# Side-chain preferences of a minibinder against L-threonylcarbamoyladenylate synthase

An arginine on a strand near the C-terminus marks the site examined here on L-threonylcarbamoyladenylate synthase from Acidobacteriota. Around it lie charged loops, exposed backbone and hydrophobic patches, which a 93-residue minibinder meets with its loops and its first and third helices. All structures are computer models, and all effects on binding are predicted from them rather than measured.

Target sequence: MGERDKRTRIIADGEEARREAKRIIEGGGLIAFLTDTFYGLGADPFNRAAIQSIFRLKGRDEGKPILVIASDMEAASRLIAERTPLFDLFSRQFWPGPLTLVVRAAKDVPEELTAGTGTVGVRIPAVEAVRELVHICGGALTATSANPSGAEPALTAEMVFDYFPTGLDLIVDGGPARLDRPSTVLDVSSGEARIIREGAISRRELESLVAGS

Starting binder: SFSDIAQGWEKRSIEELKKILKALMREVKVIMETSEGQSKEEKKLLEQQEKLLKLMEENPEKIREYMKEYIKVLRKYGKLNRKYLKKHYGDED

Backbone model:
Amino acid sequence: MGERDKRTRIIADGEEARREAKRIIEGGGLIAFLTDTFYGLGADPFNRAAIQSIFRLKGRDEGKPILVIASDMEAASRLIAERTPLFDLFSRQFWPGPLTLVVRAAKDVPEELTAGTGTVGVRIPAVEAVRELVHICGGALTATSANPSGAEPALTAEMVFDYFPTGLDLIVDGGPARLDRPSTVLDVSSGEARIIREGAISRRELESLVAGS
Amino acid sequence: SFSDIAQGWEKRSIEELKKILKALMREVKVIMETSEGQSKEEKKLLEQQEKLLKLMEENPEKIREYMKEYIKVLRKYGKLNRKYLKKHYGDED
């Protein structure tokens, strides 16, 4: 089959792009789309074959989990084995927003996504346009950066195309990325809140919430 | 729960501690069921957590004594688990 050898399409975000993105994701395909940080590779997080295609396309280390963007709490909850008090505390305060929470993964989340850790990183982003696209695509999309592993993040649809002139079913062109900091990654999967990566939300902000609870 | 356990648990009533205990027992069980990638030491610390939580459930009059030990085990586990997860989530590509 030579379908992945076809020239990658670019469609500006809008009704047509979203209709096509929905069809592609439901069919197990791959898109690129602007997230709340930079362009990400989107697939159905419950589709093993689609996730495996992401690893092959990027040359990504299979030991690295893939983060997921959810449109709302209902969608996020489907990825989570159990909502805990720590999860509820931080998600209530910081979602929608630039906080990625690492949680124990629901049973039906593929091991390819969790990279054998039993955990998944989830975020409900602050940008409404991103939540709307993700909602139309079923409520959750993978969001690993749209570049070969080790390369710079793609900040425009053209950069995504330069990296992947074939191999993607669609690039949804949301314009240039504007965020200057990545999301903060906080582990709440182990019974304690522990910062894995400090980003747009500072350690101080996170610690003040815990002290005030 | 780290902040609740480490900073606020001493002020909580026995009834509140029993509710927290039930939530912690469920959380530890989920972690144990999903912990295939964790080291032997991490798994032992999870077993210790489960054991201490069960002892507190069976001995309500000793909850505060066992909670002090539980917090020590939780902190050890958290440090190891953070190192593990940082290897997997620490680099954003």
């Amino acid at each position: 089959m030579g379908e992945r050898d076809k020239r990658t399409r670019i469609i500006a975000d809008g009704e047509e792009a979203r209709r096509e993105a929905k069809r592609i994701i439901e069919g197990g395909g791959l898109i690129a789309f602007l997230t709340d940080t930079f362009y990400g590779l989107g697939a159905d997080p419950f589709n093993r074959a689609a996730i495996q295609s992401i690893f092959r396309l990027k040359g990504r280390d299979e030991g690295k989990p893939i983060l997921v963007i959810a449109s709302d709490m209902e969608a996020a909850s489907r990825l989570i084995a159990e909502r805990t008090p720590l999860f509820d505390l931080f998600s209530r305060q910081f979602w929608p927003g630039p906080l990625t929470l690492v949680v124990r993964a629901a049973k039906d989340v593929p091991e390819e996504l969790t990279a054998g850790t039993g955990t998944v990183g989830v975020r409900i982003p602050a940008v409404e346009a991103v939540r709307e696209l993700v909602h139309i695509c079923g409520g959750a999309l993978t969001a690993t950066s749209a570049n070969p592993s080790g390369a710079e993040p793609a900040l425009t649809a053209e950069m995504v195309f330069d990296y992947f002139p074939t191999g993607l079913d669609l690039i949804v062109d949301g314009g240039p990325a504007r965020l200057d900091r990545p999301s903060t990654v906080l582990d709440v999967s182990s019974g304690e809140a522990r910062i894995i990566r400090e980003g747009a939300i500072s350690r101080r902000e996170l610690e003040s919430l815990v002290a005030g609870s | 729960s780290f902040s609740d356990i480490a900073q606020g648990w001493e002020k909580r009533s026995i009834e509140e501690l029993k509710k927290i205990l039930k939530a912690l027992m469920r959380e530890v069980k989920v972690i144990m069921e999903t912990s295939e990638g964790q080291s032997k030491e991490e798994k032992k610390l999870l077993e210790q957590q489960e054991k201490l939580l069960k002892l507190m459930e069976e001995n309500p009059e000793k909850i505060r004594e066992y909670m002090k030990e539980y917090i020590k085990v939780l902190r050890k586990y958290g440090k190891l688990n953070r190192k593990y997860l940082k290897k997997h989530y620490g680099d954003e590509d």

Each variant is compared with the baseline, the best-ranked design up to that point. Substitutions are always in the binder.

## 1. D4->N

D4->N is predicted to be deleterious. D4, in the N-terminal loop, has no consistent partner on the target, yet the amide variant cannot be placed with confidence. The contacts do not explain this result.

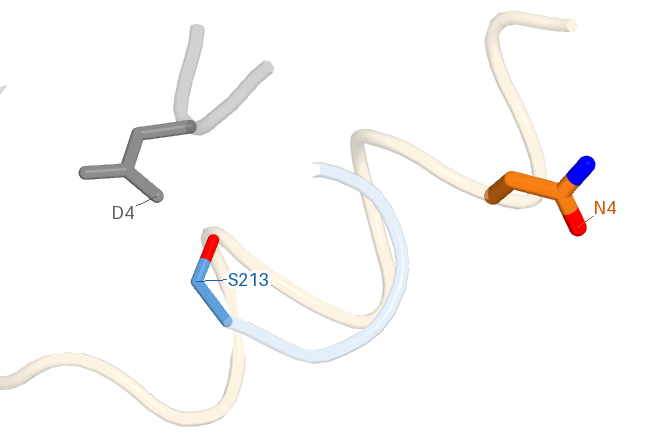
D4->N overlaid on the earlier pose near target S213, with the old side chain gray, the new one orange and the target blue. Here and below, any dashes link polar atoms that lie close in one sampled model; the description keeps to bonds found in a majority of the models.

## 2. D93->A

Predicted affinity falls sharply with D93->A. The C-terminal aspartate forms a salt bridge with target R60 and a hydrogen bond with target T144. An alanine side chain can do neither, and the modelled complex becomes uncertain, suggesting that the carboxylate tethers the binder's tail.

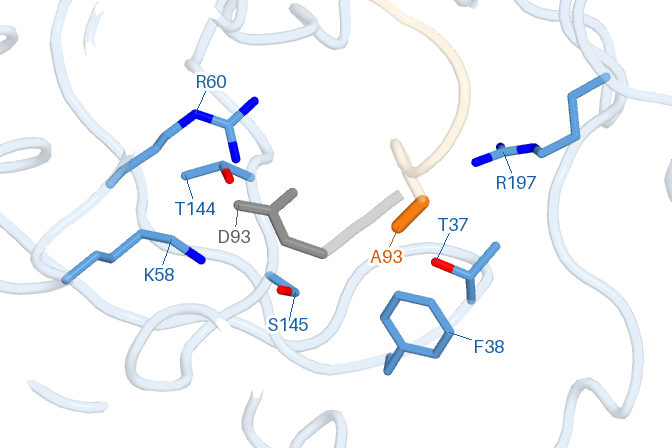
D93->A overlaid on the earlier pose, with target residues including K58, R60, T144 and R197.

## 3. R75->D

The calculation strongly disfavors R75->D. On helix 3, the arginine only grazes target E192 and R194, but the aspartate variant has no reliable placement. Reversing the charge may introduce repulsion from E192, and aspartate is also a poor helix former.

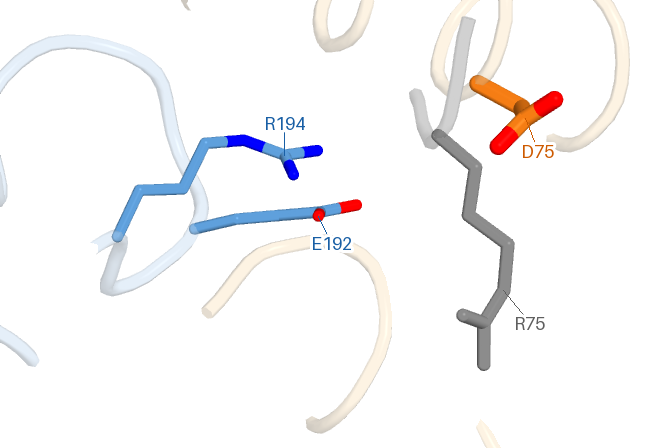
R75->D beside target E192 and R194.

## 4. L74->M

L74->M is expected to enhance affinity and enters the baseline. Leucine, on helix 3, rests against target G191 and E192, whereas methionine keeps only E192. Elsewhere, binder D93 gains a backbone hydrogen bond to target T144, and binder E36 no longer lies close to the like-charged target E111. The flexible side chain may let the binder settle more comfortably.

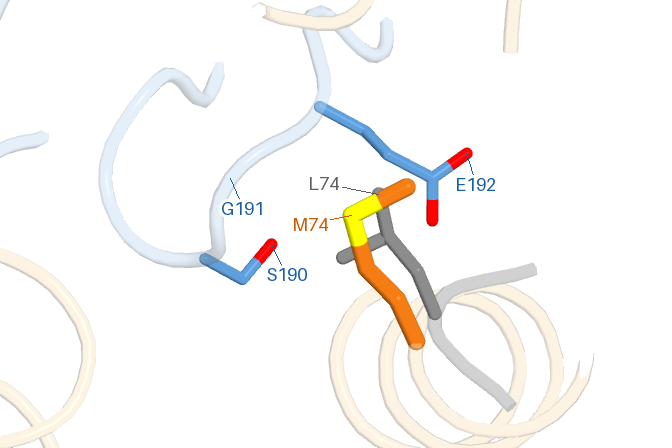
L74->M beside target S190, G191 and E192.

## 5. L85->F

L85->F ranks far worse. In the starting model, this helix 3 leucine lies against target D187; with phenylalanine, no convincing binding arrangement emerges. The rigid ring is probably too bulky for the space between the helix and the target's strands.

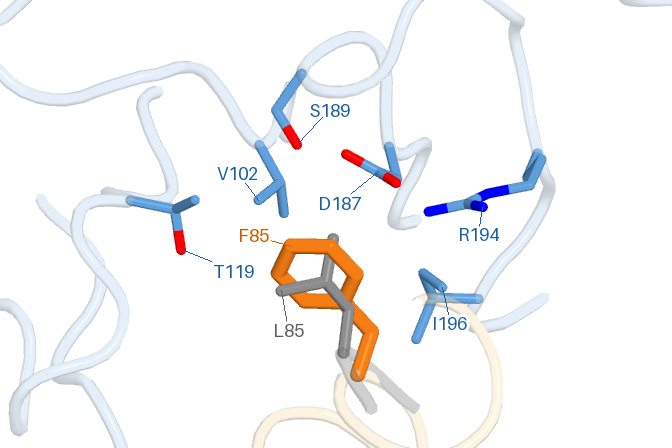
L85->F among target V102, T119, D187, S189, R194 and I196.

## 6. Y89->W

Y89->W is expected to reduce affinity. The helix 3 tyrosine nestles against target P65, L67 and V102 and hydrogen-bonds to T119 and to the backbone of T119 and V120. Tryptophan extends the packing to target I66, V120, G121 and I196 and keeps a bond to T119, but loses the backbone bonds. The extra surface apparently fails to compensate.

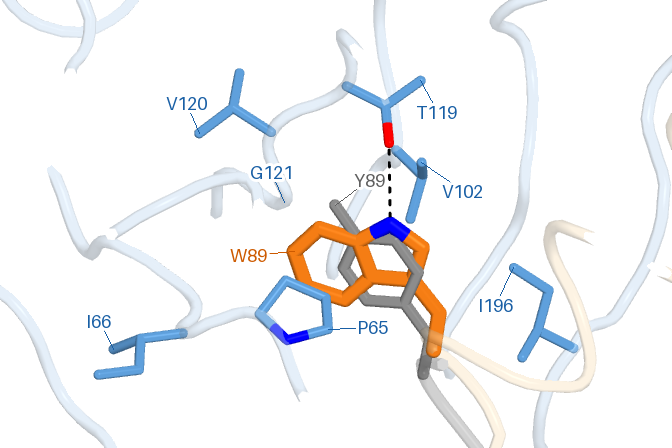
Y89->W among target P65, I66, V102, T119, V120, G121 and I196.

## 7. S35->T

Predicted affinity rises with S35->T, which is carried forward alongside M74. Either loop residue makes only glancing contact with target R104, so the local contacts offer no explanation. Farther away, binder I5 and A23 gain packing against target L86 and P85, respectively, and binder E27 hydrogen-bonds to target T84, while binder F2 and I31 lose contacts. The branched threonine may act indirectly by shaping the loop.

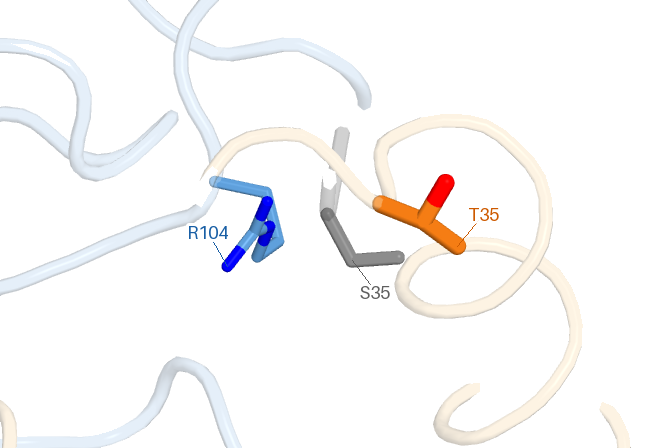
S35->T beside target R104.

## 8. K86->H

K86->H is disfavored by the calculation. Both side chains merely brush target I196 from helix 3, leaving the cause unclear. Changes elsewhere could contribute: binder K87 loses a backbone hydrogen bond to target K64, and binder E36 again approaches target E111.

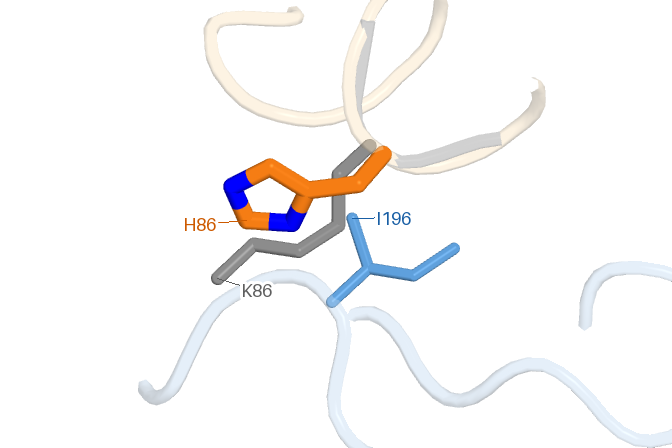
K86->H beside target I196.

## 9. Y89->W with T35 present

Repeated on the baseline containing T35, Y89->W again ranks worse. Tryptophan adds packing against target I66, V120 and G121 but gives up the bonds to the T119 and V120 backbone. The same exchange in both backgrounds supports the inference that tyrosine's hydrogen bonding is worth more than a larger ring.

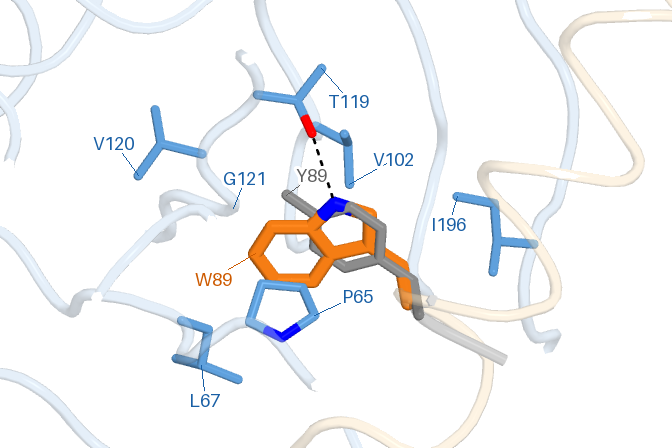
Y89->W among target P65, L67, V102, T119, V120, G121 and I196.

## 10. Y89->I

Y89->I is predicted to be severely deleterious. Isoleucine has neither the ring that meets target P65, L67, V102 and I196 nor a hydrogen-bonding group, and the binder's position becomes uncertain. Set against the milder penalty for tryptophan, this suggests that hydrophobicity alone does not satisfy the pocket.

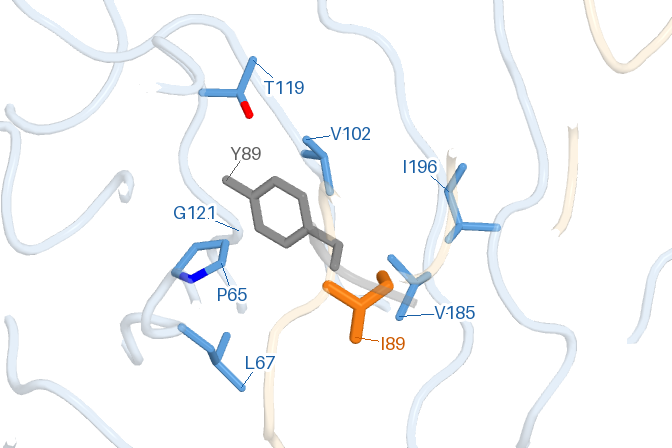
Y89->I among target P65, L67, V102, T119, G121, V185 and I196.

## 11. R82->H

R82->H is predicted to be beneficial and joins the baseline. On helix 3, the arginine presses against target R194, bringing positive charges together. Histidine preserves that packing, reaches target I196 and hydrogen-bonds to the I195 backbone. Being mostly uncharged, it plausibly relieves repulsion while engaging the strand. Binder F2 and I5 also gain backbone hydrogen bonds to target A193 and G191, respectively.

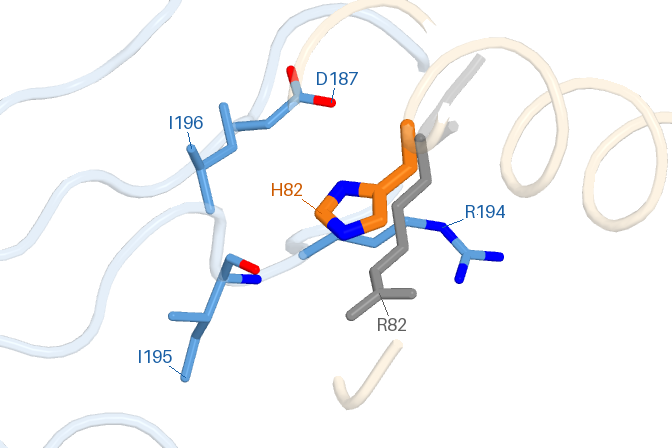
R82->H beside target D187, R194, I195 and I196.

## 12. N81->S

The calculation favors N81->S, and it is retained. Asparagine, on helix 3, hydrogen-bonds to target R104, whereas serine scarcely reaches target S189 and S190, so local contacts do not account for the gain. The smaller residue may allow helix 1 to reseat: binder R26 and E27 now lie against target P85, and E27 trades a hydrogen bond with the target G191 backbone for one with T84.

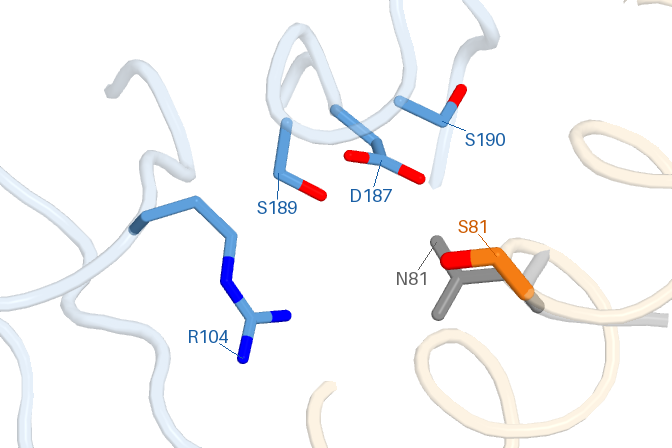
N81->S near target R104, D187, S189 and S190.

## 13. S3->L

S3->L is predicted to be roughly neutral, so the baseline keeps serine. Both loop residues touch target F90 and pair backbone to backbone with target A193. Leucine also reaches target L86 and V210, but this added hydrophobic contact brings no evident advantage.

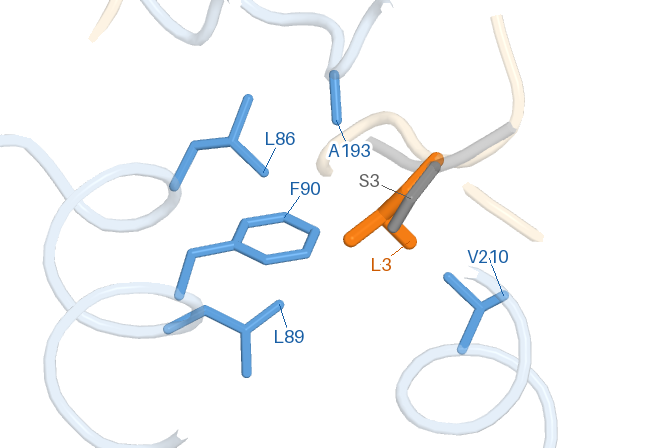
S3->L near target L86, L89, F90, A193 and V210.

## 14. F2->P

With F2->P, predicted affinity falls steeply. From the N-terminal loop, phenylalanine occupies a largely hydrophobic pocket formed by target F90, L186, A193, I195, L206, E207 and V210, and its backbone hydrogen-bonds to that of A193. Proline holds no lasting contact, the binder shifts, and binder S3 also loses its bond to A193. Proline lacks both an aromatic ring and a backbone NH, and either loss could matter.

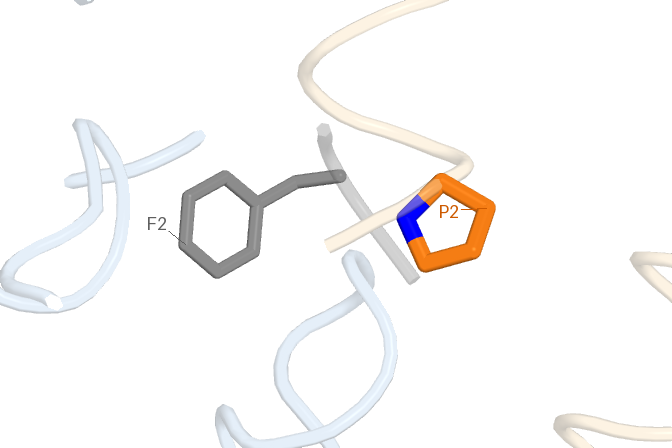
F2->P, with the old binder overlaid on the new pose and no target residue near enough to draw.

## 15. D4->S

D4->S leaves predicted affinity essentially unchanged and is not adopted. In this baseline, D4 lies against the like-charged target E192. Serine keeps the contact without the charge, and binder R75 forms a salt bridge with E192, but binder F2 loses its backbone bond to target A193. These effects may cancel.

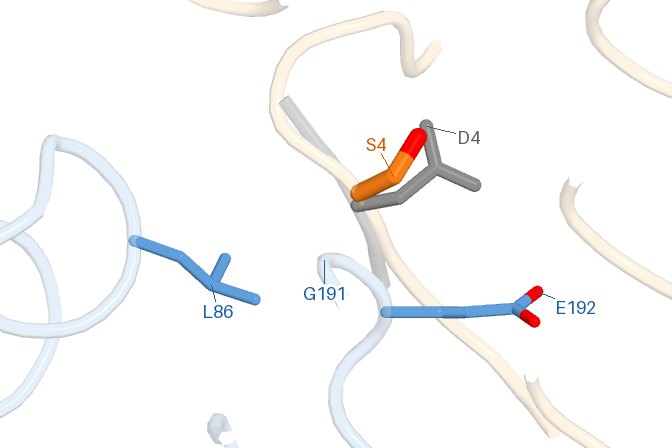
D4->S near target L86, G191 and E192.

## 16. E27->Q

E27->Q ranks worse than the baseline. The helix 1 glutamate lies against target T84 and P85 and hydrogen-bonds to T84 and the L86 backbone; glutamine retains only the T84 packing. A carboxylate probably suits this spot because a target helix begins here, exposing backbone NH groups.

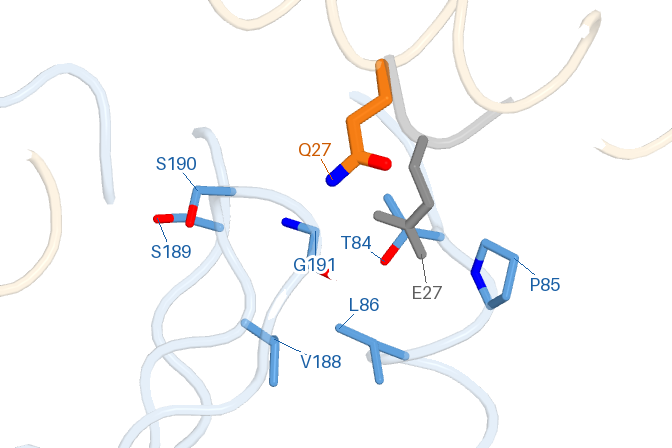
E27->Q near target T84, P85, L86 and the loop from V188 to G191.

## 17. L85->K

L85->K is expected to reduce affinity greatly. Leucine now sits against target T117 and T119. Lysine instead forms a salt bridge with target D187 and a hydrogen bond with S189, but the binder shifts, and its S1 and F2 lose contacts. Together with the phenylalanine result, this suggests a need for a compact, nonpolar side chain.

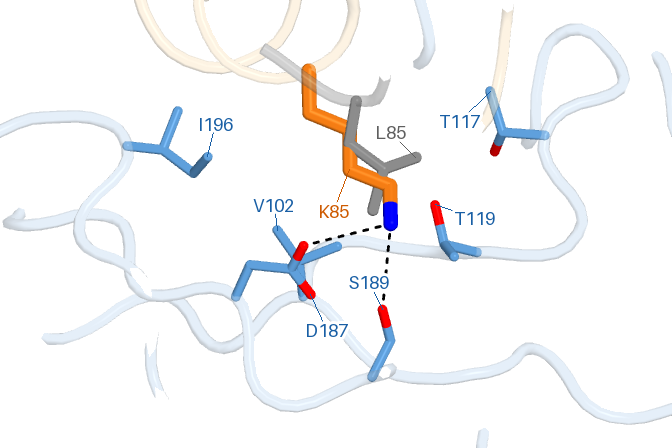
L85->K among target V102, T117, T119, D187, S189 and I196.

## The resulting design and the target's preferences

The best design combines S35->T, L74->M, N81->S and R82->H. It ranks far better than the start, and its interface is predicted with confidence.

Final binder: SFSDIAQGWEKRSIEELKKILKALMREVKVIMETTEGQSKEEKKLLEQQEKLLKLMEENPEKIREYMKEYIKVMRKYGKLSHKYLKKHYGDED

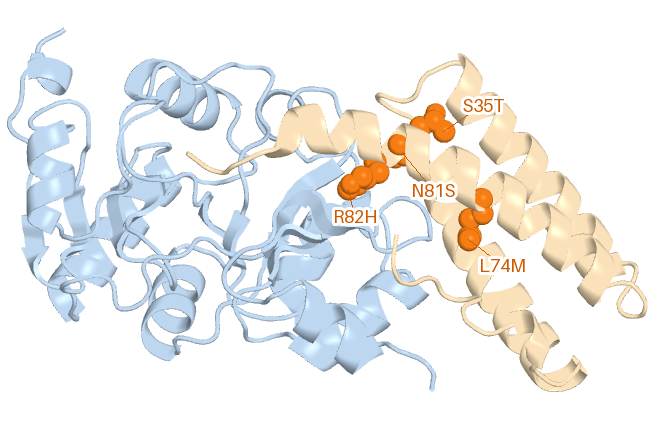
The final complex, with the target pale blue, the binder pale orange and the side chains that differ from the start as orange spheres.

The predictions favor a binder anchored near both ends of its chain. At one end, F2 fills the hydrophobic pocket around target F90 and I195 while pairing with the A193 backbone. At the other, Y89 combines aromatic packing with hydrogen bonds to target T119 and V120, supported by the moderately sized aliphatic L85. Carboxylates are preferred at binder position 27, facing the start of a target helix, and at position 93, which meets target R60 in the starting design.

Beside target R194, the calculation prefers histidine to arginine at binder position 82. It also favors T35, M74 and S81, probably through indirect effects, and tolerates leucine at 3 and serine at 4. The substitutions it most strongly advises against are proline at 2, aspartate at 75, phenylalanine or lysine at 85, isoleucine at 89 and alanine at 93. Smaller predicted penalties attach to asparagine at 4, glutamine at 27, histidine at 86 and tryptophan at 89. Added packing or a new salt bridge appears to be a poor trade when it disturbs the anchors.